Side-chain substitutions in a minibinder against a translation initiation factor

The target is a translation initiation factor from Myxococcia, or possibly one domain of it.

Target sequence: MPESARPAPGLGKLVLQREKKGRGGKTVTRVRGLPPDELPRWAGDLKRALGCGATVEGDDVVLLGDLVGRAADWLTARGAKQVVRGN

Starting binder sequence: MTREEALALFRRRTRRFGERFSDEYVDEFLDWLDDVRKGGEVSEEQVNDIIDMVIQWMYDDLIAALQ

This is the structural model for those sequences.
């Protein structure tokens, strides 16, 4: 079944999870579900929008800090259809 | 970028904070780098991102110690 058009990239379902990272147990925010071929762009955009450290790790973007709320708001404003907070 | 190259970059970028800072946070940097390396080859951009985040940990630790 052909897709009727290739839409401008919109974000589908994203999952945001707090994690502890490093020996000091620092909080990071993991963003799952971003398009894999655009991860460096999304990491850069999130860094600038949130004023935070970020990097690509596997298929995810990892943000330094407890940024679930701020990242969810920003990603929703960018067109995410659903942003889920993982447990 | 190899693990050895990444460590050399970390030490070069953090030396201006003092060699004790560079040495004290090496394990944090390498642990994070090794996590990123599980996803495949690591770019210089990713390495610099990790270095930036480790530097931010240092500042956060210093601020917490003042409170």
């Amino acid at each position: 079944m052909p897709e009727s058009a290739r839409p401008a990239p919109g974000l589908g379902k994203l999952v945001l999870q707090r994690e502890k990272k490093g020996r000091g147990g620092k909080t990071v925010t993991r963003v799952r579900g971003l398009p894999p071929d655009e991860l460096p762009r999304w990491a850069g955009d999130l860094k600038r929008a949130l004023g935070c450290g970020a990097t690509v790790e596997g298929d995810d973007v990892v943000l330094l800090g407890d940024l679930v709320g701020r990242a969810a708001d920003w990603l929703t404003a960018r067109g995410a259809k659903q942003v889920v907070r993982g447990n | 970028m190899t693990r050895e190259e990444a460590l050399a970059l970390f030490r070069r970028r953090t030396r201006r904070f003092g060699e004790r800072f560079s040495d004290e946070y090496v394990d944090e940097f390498l642990d994070w780098l090794d996590d990123v390396r599980k996803g495949g080859e690591v770019s210089e951009e990713q390495v610099n991102d990790i270095i930036d985040m480790v530097i931010q940990w240092m500042y956060d630790d210093l601020i917490a110690a003042l409170q």

Every structure and every change in binding described here is computed, not measured.

The first design makes the substitution Met53Tyr in helix 3 of the starting binder, the initial baseline. Met53 lies against target Gly53, Ala54, Thr55 and Leu64. Introducing tyrosine is predicted to lower binding sharply. No reliable bound arrangement emerges, perhaps because a rigid ring cannot follow this surface as a flexible methionine does.

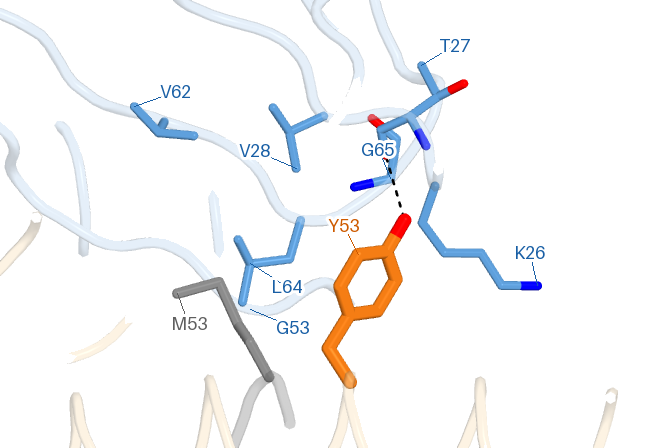
Met53Tyr is shown near target Gly53, Val62 and Leu64, with the old side chain gray, the new one orange and target residues blue. In every panel, a dashed line is a polar contact in that particular model; the discussion ignores those that don't recur across predictions.

Met53Leu places an aliphatic side chain against the same patch. Relative to the baseline, it is predicted to make a much poorer binder. Leucine touches the same target residues, but binder Gln46 loses its hydrogen bond to target Val56, and binder Asp49 loses its contact with target Ala54 and its hydrogen bond to Thr55. The branched side chain may seat the helix differently, at the expense of its neighbors.

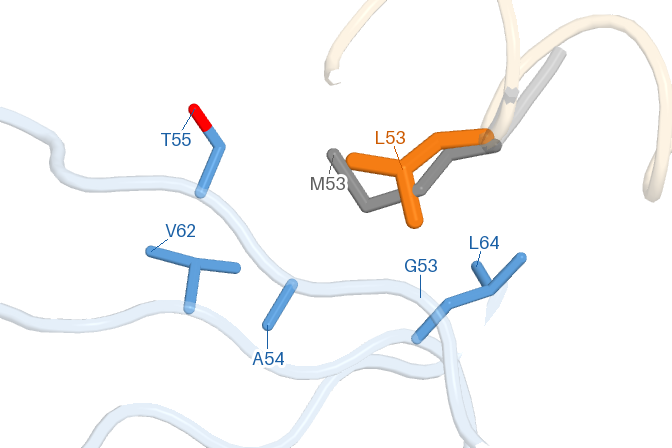
Met53Leu is shown with target Gly53, Ala54, Thr55 and Leu64.

Asp27Asn/Gln46Lys/Asp49Ser alters three polar residues. Asp27, in helix 2, forms a salt bridge with target Arg23. In helix 3, Gln46 bonds to the backbone of target Val56, while Asp49 pairs with target Lys47 and bonds to Thr55. The combination probably impairs binding severely. The model cannot place the binder with confidence. Removing two acids and adding a lysine plausibly suits these basic partners poorly, though no single substitution can be blamed.

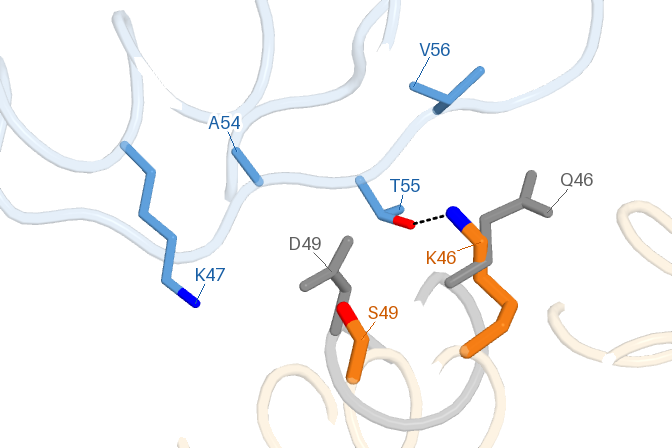
Asp49Ser and Gln46Lys are shown with target Lys47, Ala54, Thr55 and Val56.

Arg20Lys/Val42Ala/Gln56Ala changes Arg20 in helix 2 and Val42 in a loop, neither in steady contact with the target, and Gln56 in helix 3, which rests on target Leu64. Predicted affinity is greatly improved, and this design becomes the baseline. Lys20 and Ala42 likewise make no lasting contact, Ala56 only grazes Leu64, and binder Trp57 gains contact with target Gly22. A smaller neighbor may let the tryptophan settle better, but the contacts do not clearly explain so large a gain, and the credit belongs to the set.

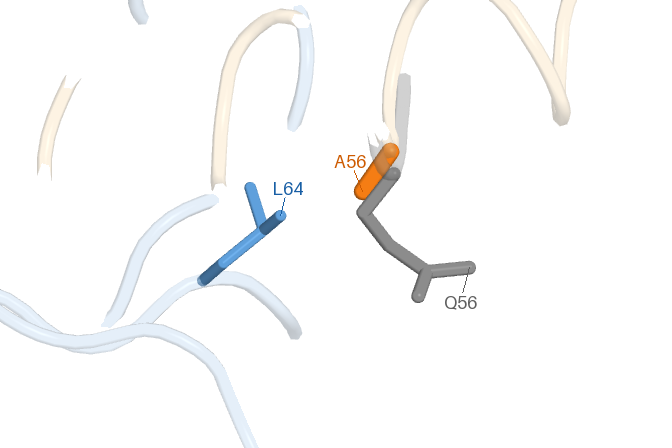
Gln56Ala is shown beside target Leu64.

Asp31Tyr/Trp57Thr/Asp61Gln replaces two acids, Asp31 in helix 2 and Asp61 in helix 3, that pair with target Arg23 and Lys26 respectively. It also replaces the helix 3 tryptophan that covers target Lys21, Gly22, Lys26 and Leu64. Introducing the three is expected to weaken binding greatly. No dependable complex results, probably reflecting the joint loss of charge pairing and a broad packing surface.

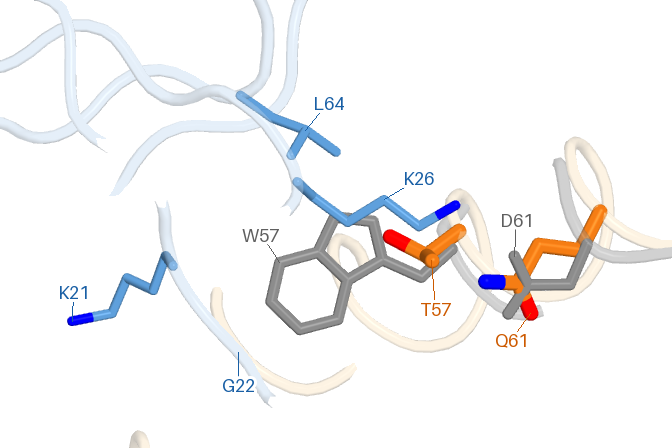
Trp57Thr and Asp61Gln are laid onto the baseline pose beside target Lys21, Gly22, Lys26 and Leu64.

Asp27Gln/Glu45Leu/Gln46Ala changes a partner of target Arg23, a helix 3 glutamate with no steady target contact, and the glutamine bonded to target Val56. The result is a poorer predicted binder than the baseline. Gln27 scarcely reaches Arg23, Leu45 finds no regular partner, and Ala46 only brushes target Thr55. The lost polar interactions are a likely cause, although their shares cannot be separated here.

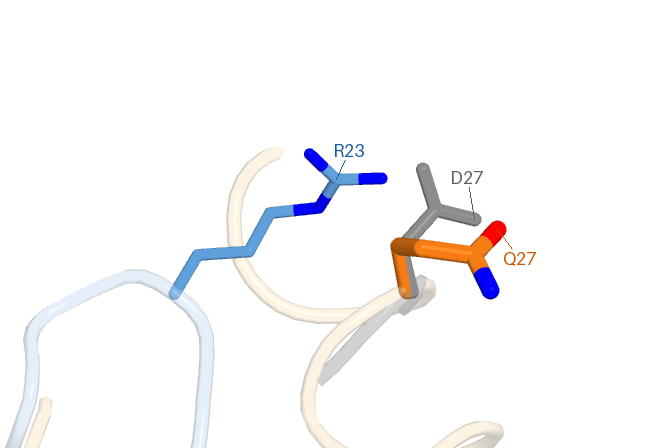
Asp27Gln is shown beside target Arg23.

Val36His replaces a helix 2 valine that sits against target Glu57. It probably impairs binding severely. Histidine makes a hydrogen bond to the backbone of target Val56, but binder Asp31 loses its salt bridge to target Arg23, and binder Asp49 and Trp57 lose contact with target Ala54 and Gly22, respectively. Accommodating the ring seems to shift the binder, costing more than the new bond returns.

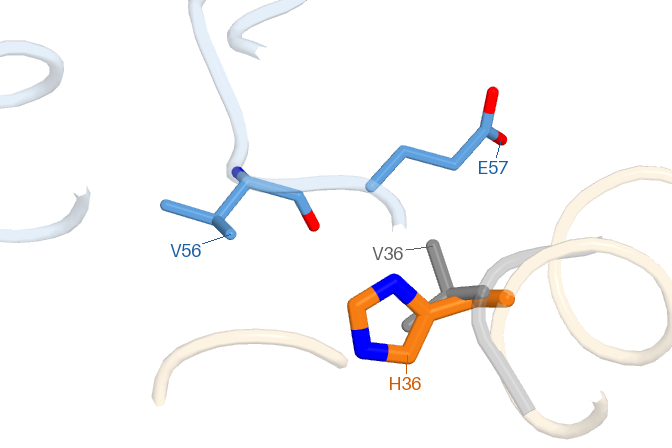
Val36His is shown with target Val56 and Glu57.

Asp49Glu lengthens the acid that engages target Lys47, Ala54 and Thr55. Computed affinity is heavily compromised. Glutamate keeps the salt bridge and the hydrogen bond, giving up only the contact with Ala54. That small difference hardly accounts for the loss, though the extra methylene may make the same interactions harder to hold in good geometry.

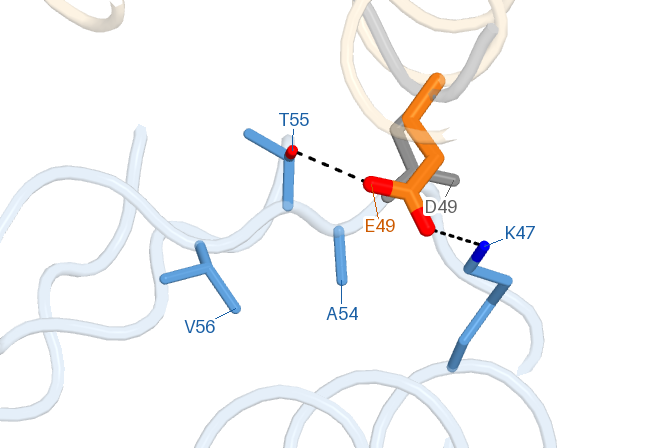
Asp49Glu is shown with target Lys47, Ala54 and Thr55.

Trp57Phe shrinks the aromatic side chain that spans target Lys21, Gly22, Lys26 and Leu64. Introducing it is predicted to lower binding. Phenylalanine retains Lys26 and Leu64 but misses Lys21 and Gly22, and binder Glu28 no longer lies against target Arg23. The full width of the indole appears necessary to reach across this patch.

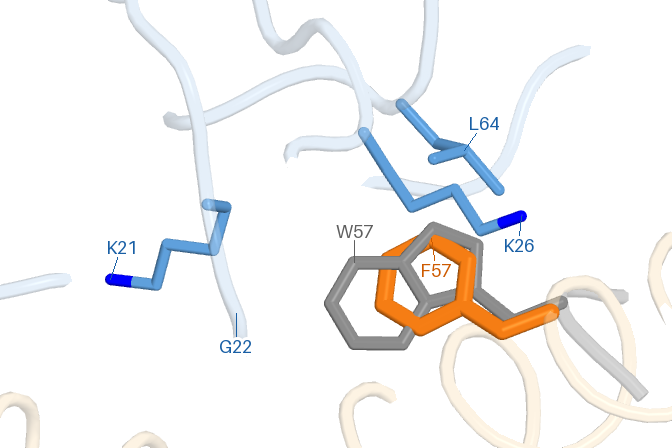
Trp57Phe is shown with target Lys21, Gly22, Lys26 and Leu64.

Asp27Gly/Val36Arg/Trp57Tyr alters that same tryptophan, along with an acid paired with target Arg23 and the valine beside target Glu57. Against the baseline, it is modelled as a far poorer binder. Its position on the target is uncertain. Glycine may loosen helix 2, arginine may be too bulky despite the nearby acid, and tyrosine offers less surface than tryptophan; any of these could contribute.

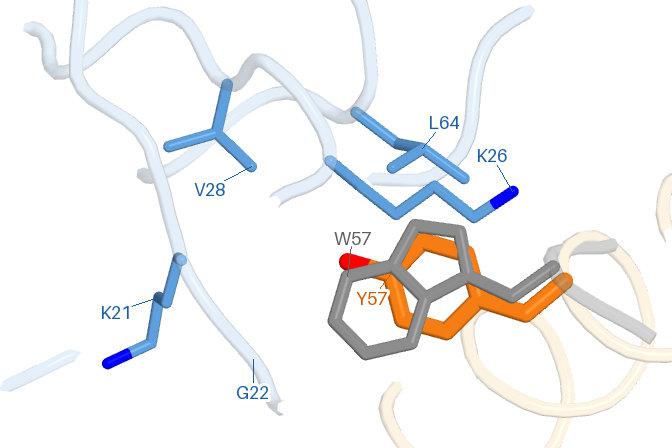
Trp57Tyr is shown with target Lys21, Gly22, Lys26, Val28 and Leu64.

Glu28Leu/Trp32Leu/Asp35Tyr reworks helix 2. Glu28 touches target Gly22 and bonds to the backbone of Arg23, while Trp32 leans on target Lys21 and Asp35 pairs with that lysine's charge. The set probably does great harm to binding. No convincing docked structure is found, which suggests that nonpolar and aromatic groups cannot readily replace this mixture of packing and polar bonds.

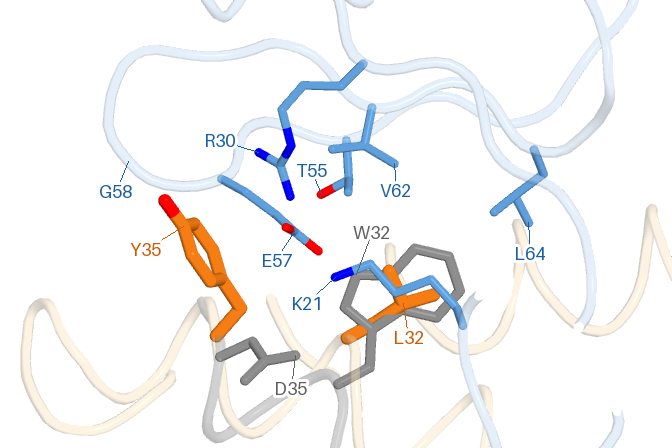
Asp35Tyr and Trp32Leu are shown with target Lys21, Thr55, Glu57 and Val62.

Asp27Tyr/Glu28Trp/Trp32Tyr puts new aromatic side chains at three helix 2 positions that meet target Lys21, Gly22 and Arg23. Predicted affinity falls steeply. Tyr27 touches Arg23 without a salt bridge. Trp28 bonds to the backbone of Lys21 instead of Arg23 and reaches target Lys26, while Tyr32 contacts target Lys21, Thr55 and Val62 and bonds to Glu57. Binder Trp57, however, loses Lys21 and Gly22, so the new rings may be displacing better interactions than they supply.

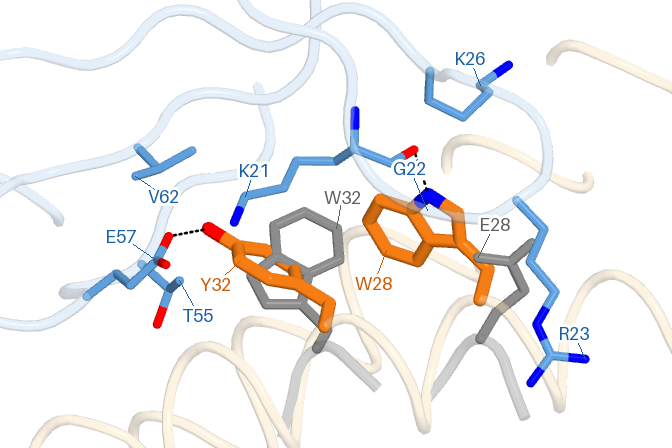
Glu28Trp and Trp32Tyr are shown with target Lys21, Gly22, Arg23, Lys26 and Glu57.

Gln46Ala alone removes the amide that bonds to the backbone of target Val56. Introducing it is expected to reduce binding sharply. Alanine just skims target Thr55, binder Asp35 gains contact with target Glu57, and binder Trp57 loses target Gly22. The hydrogen bond probably helps anchor helix 3. The contacts do not explain why the same substitution fares less badly alongside Asp27Gln and Glu45Leu.

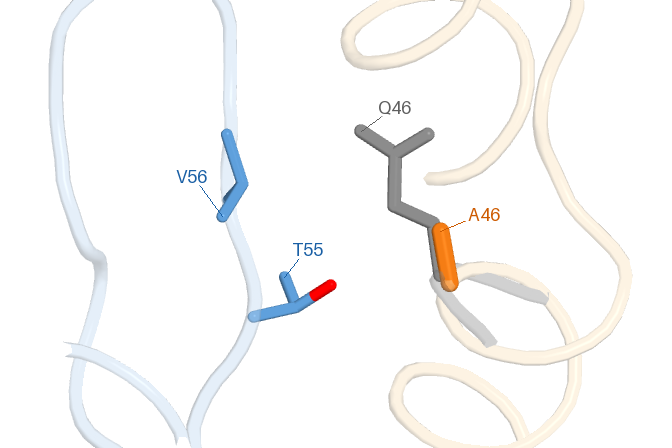
Gln46Ala is shown with target Thr55 and Val56.

Glu28Asp shortens the acid that lies along the target loop at Gly22 and Arg23. Relative to the baseline, it makes a better predicted binder, and it is carried forward as the new baseline. Aspartate preserves the packing and the backbone hydrogen bond and adds a salt bridge to Arg23, while binder Asp27 gives up its own. The shorter side chain apparently lets one residue engage both the backbone and the charge of the arginine.

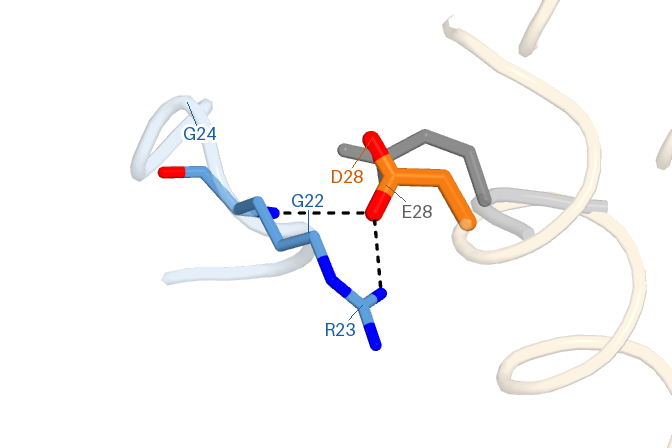
Glu28Asp is shown with target Gly22, Arg23 and Gly24.

Asp28Phe/Asp35Val/Val36Thr replaces that aspartate, the acid paired with target Lys21, and the valine against target Glu57. It probably weakens binding drastically. The binder has no well-defined placement. Any relief of repulsion between binder Asp35 and target Glu57 seems outweighed by the combined changes, which remove salt bridges to both Lys21 and Arg23.

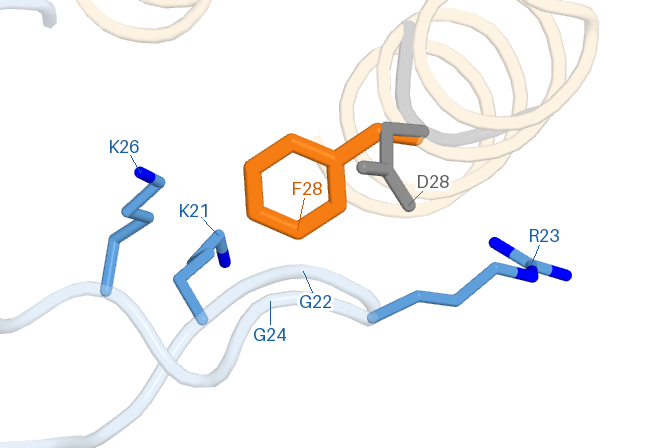
Asp28Phe is laid onto the baseline pose beside target Lys21, Gly22, Arg23 and Lys26.

Met53Ser puts a small polar residue where methionine covers target Gly53, Ala54, Thr55 and Leu64. Modelled affinity is compromised. Serine keeps only Leu64, and binder Trp32 and Asp49 lose hydrogen bonds to target Glu57 and Thr55, respectively. The penalty is milder than those of leucine and tyrosine against the starting baseline, hinting that underfilling this site is less disruptive than filling it with an ill-fitting shape.

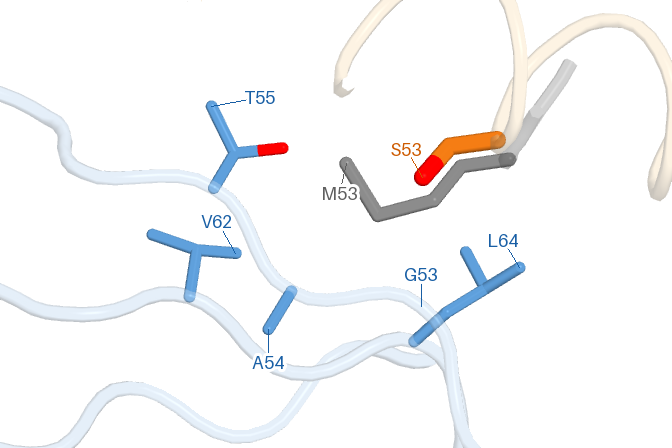
Met53Ser is shown with target Gly53, Ala54, Thr55 and Leu64.

The best design overall carries Arg20Lys/Glu28Asp/Val42Ala/Gln56Ala. It has a confidently modelled interface and is predicted to bind far better than the starting binder.

Final binder sequence: MTREEALALFRRRTRRFGEKFSDEYVDDFLDWLDDVRKGGEASEEQVNDIIDMVIAWMYDDLIAALQ

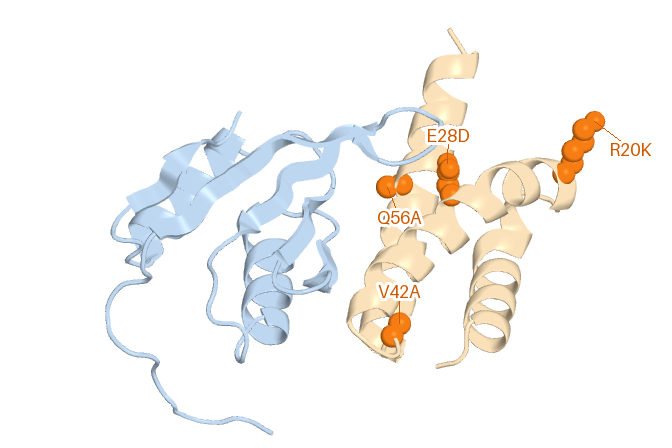
The final complex is shown with the target pale blue, the binder pale orange and the side chains that differ from the start as orange spheres.

The predictions favor a binder that meets this target's basic residues with acids: Asp28 and Asp31 for target Arg23, Asp35 for target Lys21, Asp49 for target Lys47 and Asp61 for target Lys26. Length matters as well as charge, with aspartate preferred to glutamate at binder positions 28 and 49. For packing, they favor a flexible methionine at 53 and a broad tryptophan at 57, supported by Trp32 and a compact valine at 36, while Gln46 supplies a hydrogen bond to the target backbone. Alanine at 56 is favored in company with Lys20 and Ala42, its separate effect untested.

They disfavor a ring or branch at binder position 53, a smaller side chain at 53 or 57, loss of the amide at 46, and combinations that exchange interface acids for neutral residues. Bulkier side chains that add contacts locally are also best avoided when, in the model, they pull established ones apart.